Editing a nanobody against acyl-CoA-binding protein

Our target is acyl-CoA-binding protein from Sordariomycetes: MATQSDAFKTAVEDSKKLTKKPSDDQLLKLYALYKVGLGEDFSAASAPGAFDFKGKYKYRAWKEVVEEGISAETAQERYVALVEELKAELGYDATKEPEAVGK

Our starting nanobody, numbered sequentially like the target, is: QVQLVESGGALVQPGGSLRLSCAASGFTVSSHDMRWYRQAPGKEREWVAYIYSSGKLTSYEDSVKGRFTISRDDARNTVYLQMNSLKPEDTAVYYCAKRNSYSGSPGGYSWGQGTQVTVSS

Every structure and outcome here is predicted, and nothing comes from measurement.

We begin with Y102->I, S103->Y and G108->L in the binder's CDR3 loop, and the predicted interface is about as stable as before. I102 gives up the tyrosine's contacts with target D25, L28 and K29, while Y103 picks up target L28 and Y57. At binder position 108, packing replaces a backbone hydrogen bond to target E64. Gains may offset losses, and the starting design remains our baseline.

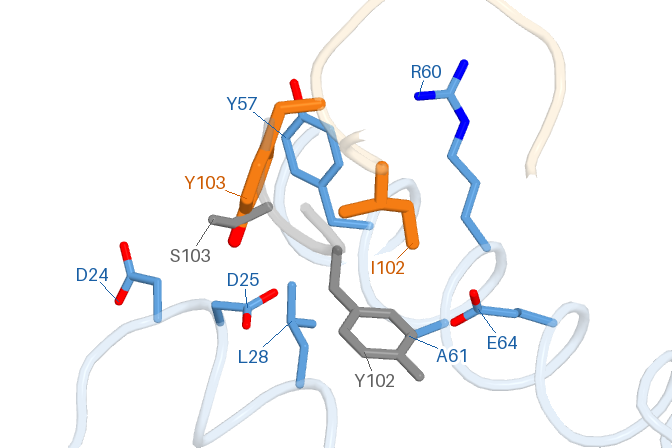
Here are Y102->I and S103->Y, old side chains gray and new ones orange, with target residues including D25, L28 and Y57 in blue. Here and below, any dashes link polar atoms that lie close in one sampled model; the text counts only contacts that most of the models share.

Now take Y52->W in CDR2. Between this design and the baseline, the better predicted binder is the baseline. The tyrosine rests against target K29, L82 and E85. With tryptophan, the binder has no reliable placement, so poor fit of the larger ring is only a guess.

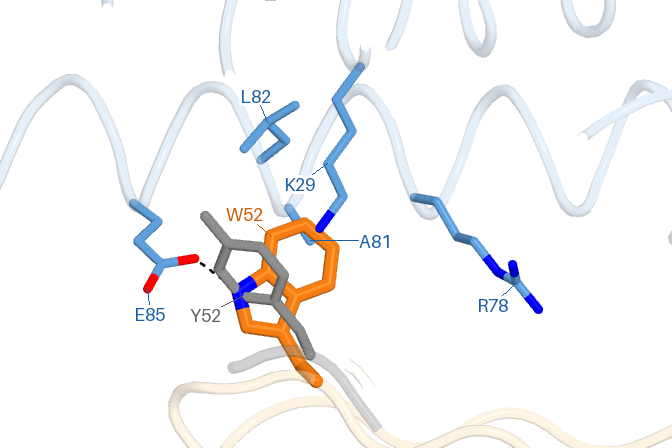
Y52->W is shown with target K29, L82 and E85.

If the binder takes on Y50->H, also in CDR2, its predicted engagement is impaired. Y50 lies against target R78, and an aromatic ring is a good partner for arginine's flat charged group. The smaller histidine may serve less well, though its contacts are uncertain.

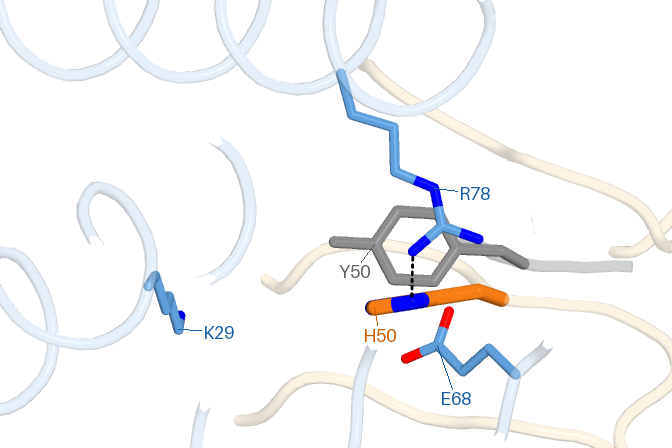
Y50->H appears beside target K29, E68 and R78.

After Y50->E at the same position, the modelled interface is less stable. You might expect glutamate to pair with target R78, but no dependable arrangement emerges. Opposite charge alone seems a poor substitute for the ring's packing.

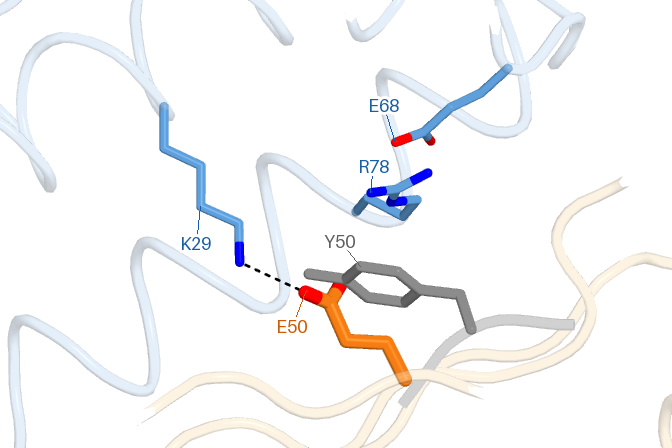
Target K29, E68 and R78 are drawn around Y50->E.

Consider R35->E in CDR1 with S103->D and G104->M in CDR3. The baseline is expected to bind better than this design. R35 forms a salt bridge with target E68, while the backbones of S103 and G104 bond to target D25 and R60, respectively. The new acids could be repelled by E68 and D25, but the geometry is unclear and we cannot separate the edits.

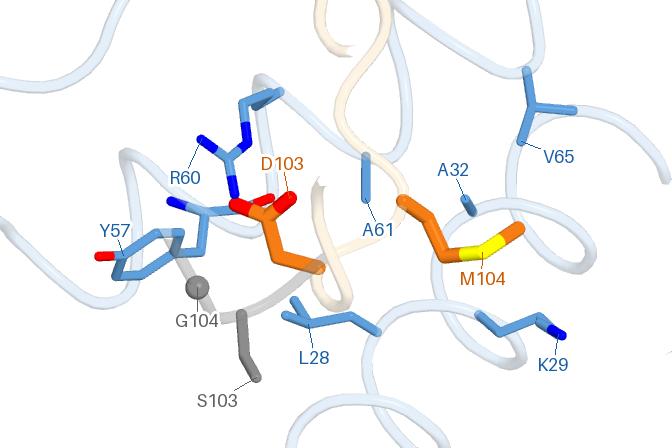
S103->D and G104->M are laid onto the baseline's pose, near target L28, Y57 and R60.

With G108->T in CDR3, engagement is predicted to suffer. The glycine's backbone hydrogen-bonds to target E64, and where threonine would sit is unresolved. Its branching close to the backbone may disturb the loop. Size alone is a doubtful explanation, since leucine is tolerated here in our first design.

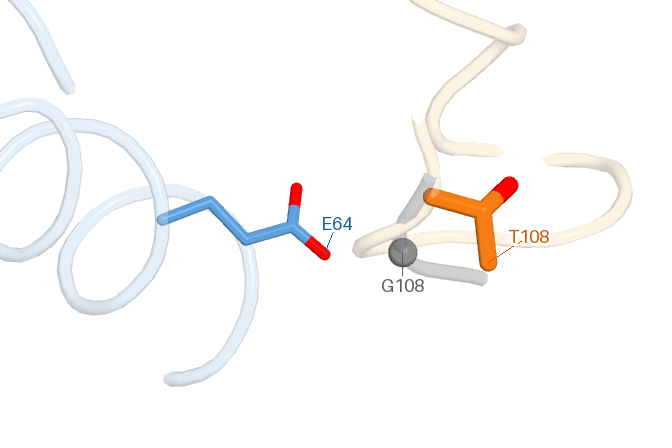
G108->T is shown next to target E64.

After D33->S, S53->P and G107->S, one in each CDR, the computed interface is less stable. Serine cannot keep D33's salt bridge to target K29. S53 has no lasting contact and G107 only grazes target R60 and E64, but changing them could reshape their loops. Without a trustworthy structure, the cause stays open.

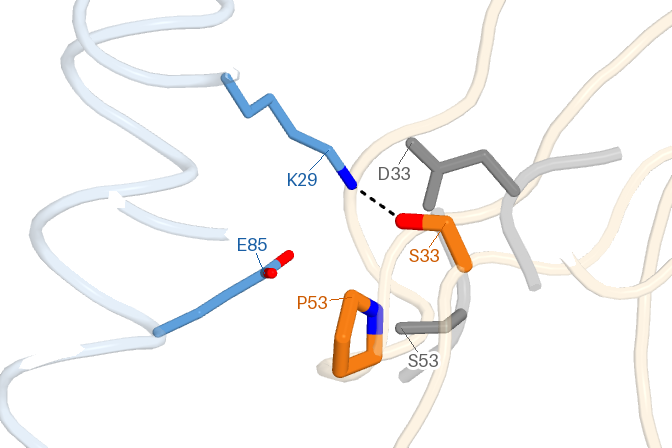
D33->S and S53->P appear with target K29 and E85.

Now compare R99->I, in CDR3, with the baseline. The better predicted binder is the new design. Arginine's salt bridge to target E64 gives way to isoleucine packing against the same residue. Binder Y109 gains a hydrogen bond to E64's backbone, and S103 gains bonding and packing with target D25. Meanwhile, binder Y52 leaves target K29, and S59 and S101 lose hydrogen bonds to target R78 and D25, respectively. A compact nonpolar side chain may seat the loop well enough to outweigh those losses. This becomes the baseline.

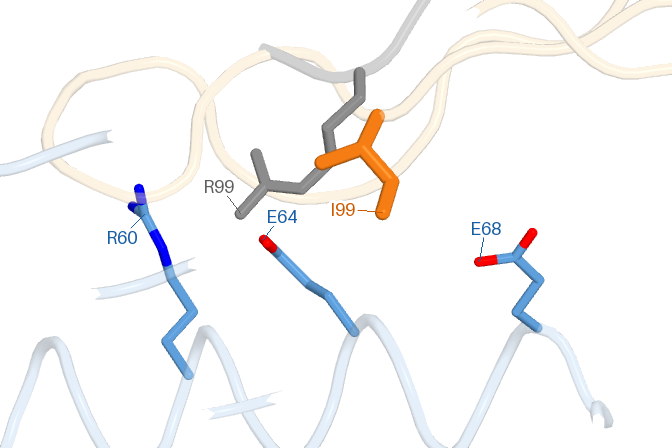
R99->I is drawn with target R60, E64 and E68.

If we add V29->I in CDR1, L57->V in CDR2 and G104->P in CDR3, predicted engagement is greatly enhanced. Binder position 29 has no steady contact before or after. V57 keeps leucine's contact with target A81 and adds E85. P104 trades a backbone hydrogen bond to target R60 for packing against target K56 and Y57, and its ring may stiffen the loop.

Elsewhere, binder W47 and S59 gain hydrogen bonds to target E68 and R78, respectively, and the binder's own K56 meets target E85. Binder S101 and Y102 lose their backbone bonds to target R60, and Y102 stops packing against target D25. The interface appears to resettle broadly, so no single edit gets the credit. All three join the baseline.

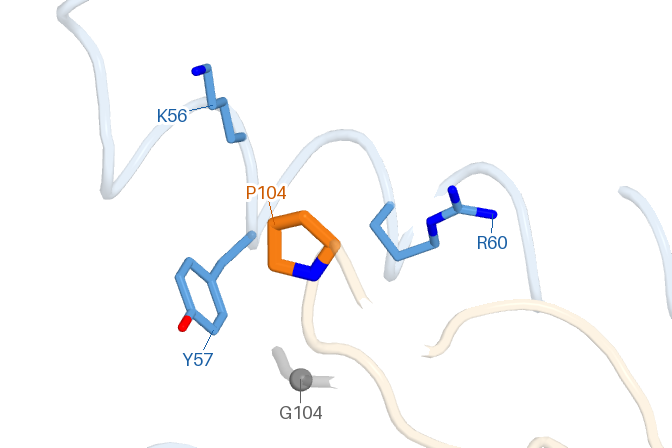
G104->P is shown with target K56, Y57 and R60, the old binder laid onto the new pose.

After S54->Y in CDR2, with S103->F and Y109->N in CDR3, the modelled interface is far less stable. In the baseline, S54 hydrogen-bonds to target E85, S103 just brushes target Y57 and R60, and Y109 bonds to the target backbone at E64 and E68. The new design cannot be placed reliably. Its added rings may crowd the site, or asparagine may fall short of that backbone.

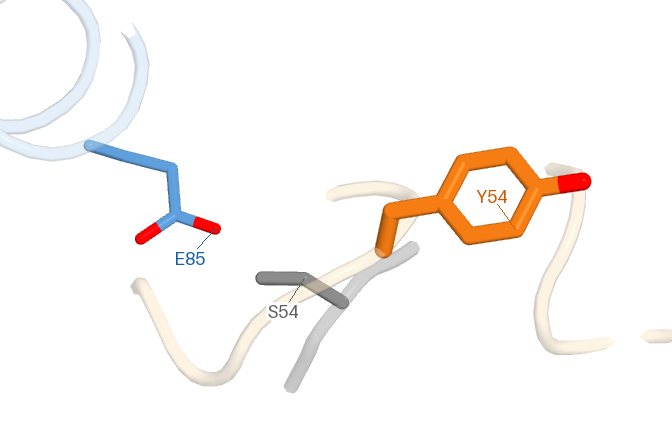
S54->Y is laid onto the baseline's pose beside target E85.

Set Y50->L, G108->N and Y109->T against the baseline, and the baseline is by far the better predicted binder. These edits remove the ring lying on target R78, the glycine bonded to target E64 and the tyrosine reaching the target's backbone. Any of those could matter, and the replacement contacts are unknown.

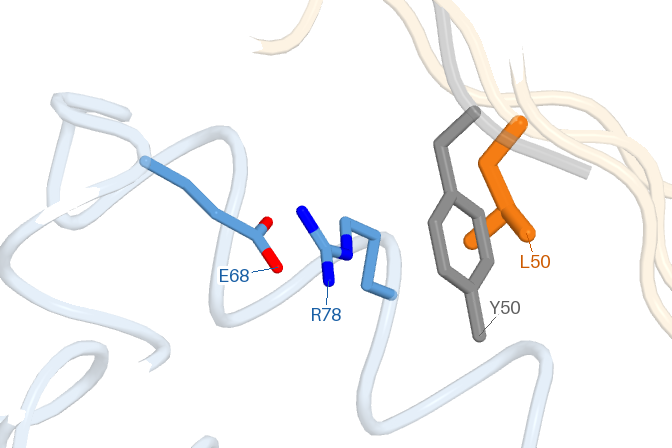
Y50->L appears with target E68 and R78.

If the binder takes on Y52->F, I99->L and G108->L, engagement is expected to be severely impaired. Y52 normally leans on target L82 and E85, while I99 and G108 meet target E64. Reshaping neighboring residues around E64 may unseat CDR3, though we have no convincing structure to check this against.

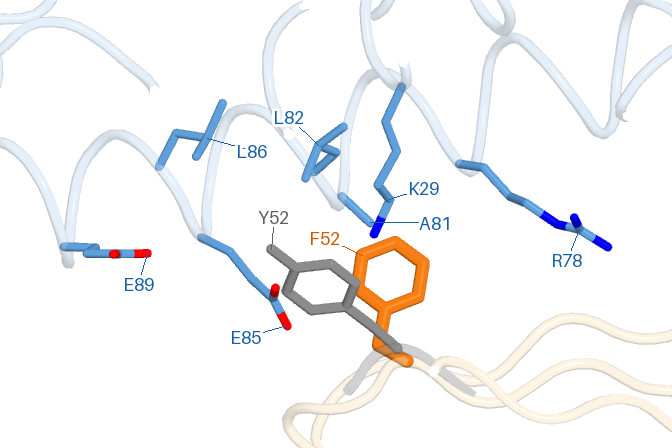
Y52->F is drawn among target residues including A81, L82 and E85.

After S54->K alone, the predicted interface is less stable. Serine's hydrogen bond to target E85 is exchanged for a salt bridge to target E89, one helical turn along. A long, flexible lysine pays a price for being held still and shedding water, which may make its salt bridge worth less than the serine's bond.

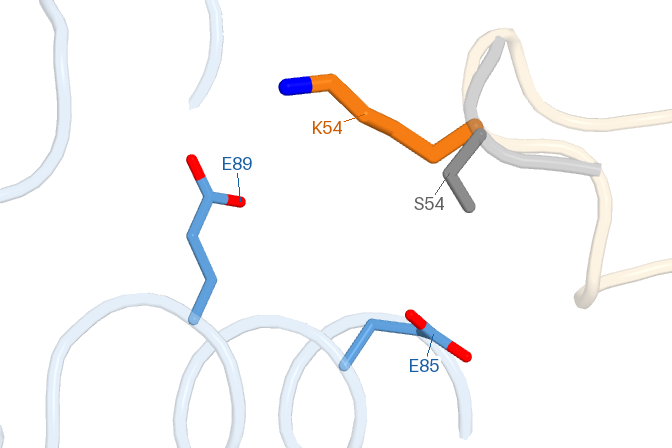
S54->K is shown alongside target E85 and E89.

Between Y109->F and the baseline, the baseline is expected to bind far better. Phenylalanine still rests on target E64, but without a hydroxyl it cannot hydrogen-bond to the backbone of target E64 and E68. Binder Y102 also loses target K29, and P104 loses target K56. Because only the hydroxyl is removed, we can infer that it helps anchor the whole loop.

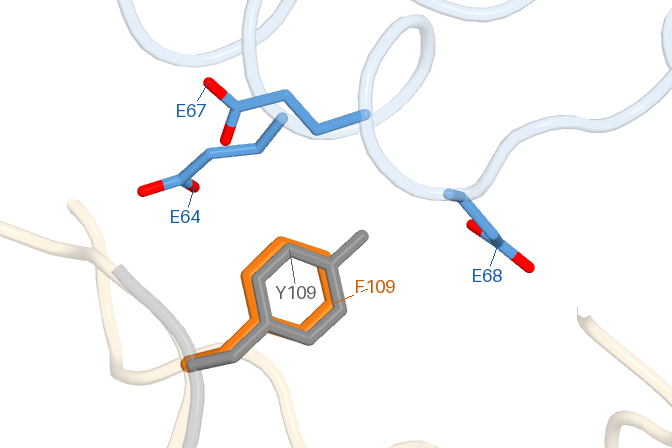
Y109->F appears with target E64, E67 and E68.

With Y102->M in CDR3, modelled engagement is impaired. The tyrosine nestles among target L28, K29, A61 and E64, whereas methionine only skims target Y57 and R60. Binder P104 again loses target K56. A broad, rigid ring seems to fill this space better than a flexible chain.

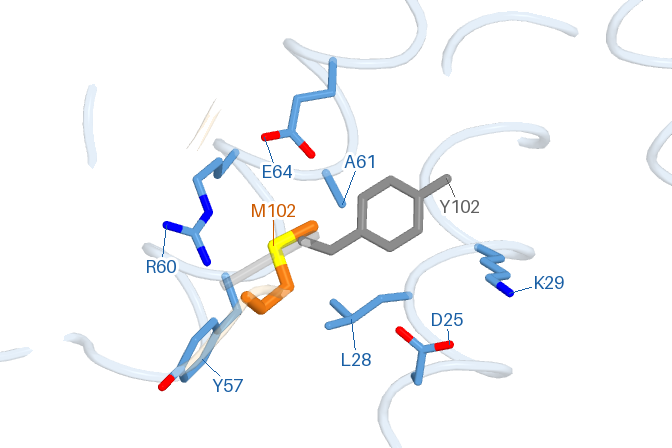
Y102->M is shown with target L28, K29, Y57, R60, A61 and E64.

After R35->K, S103->A and Y109->R, the computed interface is much less stable. Lysine keeps the charge that pairs R35 with target E68, but has less reach, and S103 has little contact to lose. Removing Y109's bonds to the target backbone is a reasonable suspect, given the phenylalanine result, although this design's contacts remain undetermined.

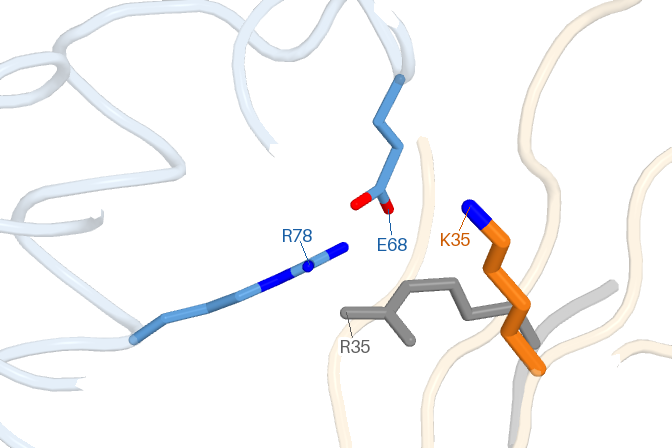
R35->K is drawn with target E68 and R78.

Compare Y52->R with the baseline, and the predictions strongly favor the baseline. Arginine could in principle pair with target E85, yet no clear binding position emerges. It may be a poor replacement for a ring against the nonpolar target L82, especially with the target's positive K29 and R78 nearby.

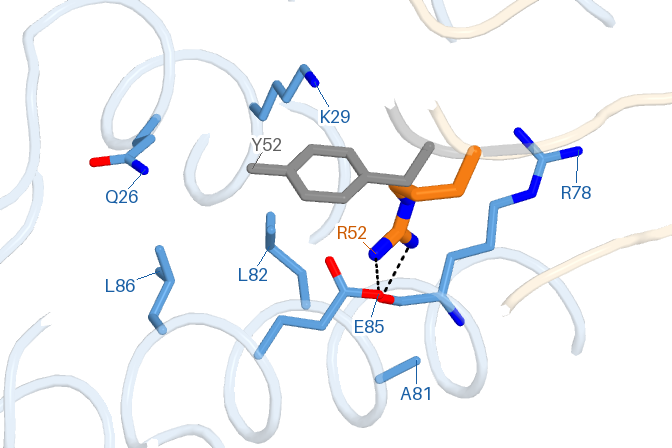
Y52->R appears among target K29, R78, L82 and E85.

If the binder takes on Y52->F, G107->D and Y109->R, predicted engagement is greatly impaired. F52 keeps target L82 and E85 and adds A81, but neither D107 nor R109 holds a steady contact, so Y109's hydrogen bonds are gone. Binder Y50, S59 and P104 gain packing, while binder K56 loses target E85 and Y102 loses target A61. The damage plausibly comes from CDR3, though the edits are not isolated.

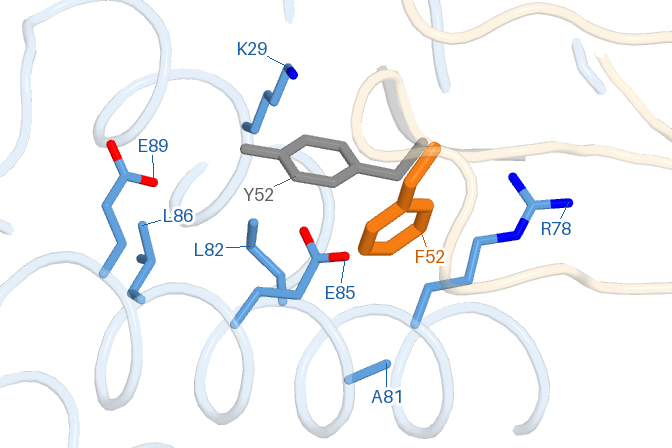
Y52->F is shown with target residues including A81, L82 and E85.

Our best design overall therefore carries V29->I, L57->V, R99->I and G104->P. It is predicted to bind far better than the start, with moderate confidence in the modelled interface.

Its sequence is: QVQLVESGGALVQPGGSLRLSCAASGFTISSHDMRWYRQAPGKEREWVAYIYSSGKVTSYEDSVKGRFTISRDDARNTVYLQMNSLKPEDTAVYYCAKINSYSPSPGGYSWGQGTQVTVSS

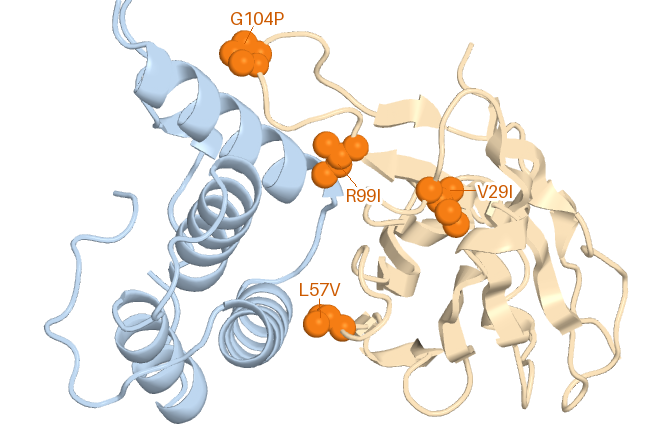
The whole final complex has the target in pale blue, the binder in pale orange and side chains changed from the start as orange spheres.

So what does this largely helical site want from a binder? In CDR3, the predictions favor tyrosine at 109, its hydroxyl reaching the target backbone at E64 and E68, and tyrosine at 102, against target L28, K29 and A61. Beside target E64, they prefer isoleucine to arginine at 99 and glycine to threonine at 108. Proline at 104, valine at 57 and isoleucine at 29 are favored as a group.

In CDR2, they favor tyrosines at 50 and 52, against target R78 and L82, respectively, and a small hydrogen-bonding serine at 54 for target E85. The best model also has salt bridges from binder D33, R35 and K65 to target K29, E68 and E77, in that order, and framework W47 against target E68, I70 and T74, though none of these is tested alone.

The predictions argue against removing the hydroxyl at 109, enlarging the ring at 52, or putting a charge at 50, 52 or 54 simply because the target offers an opposite one nearby.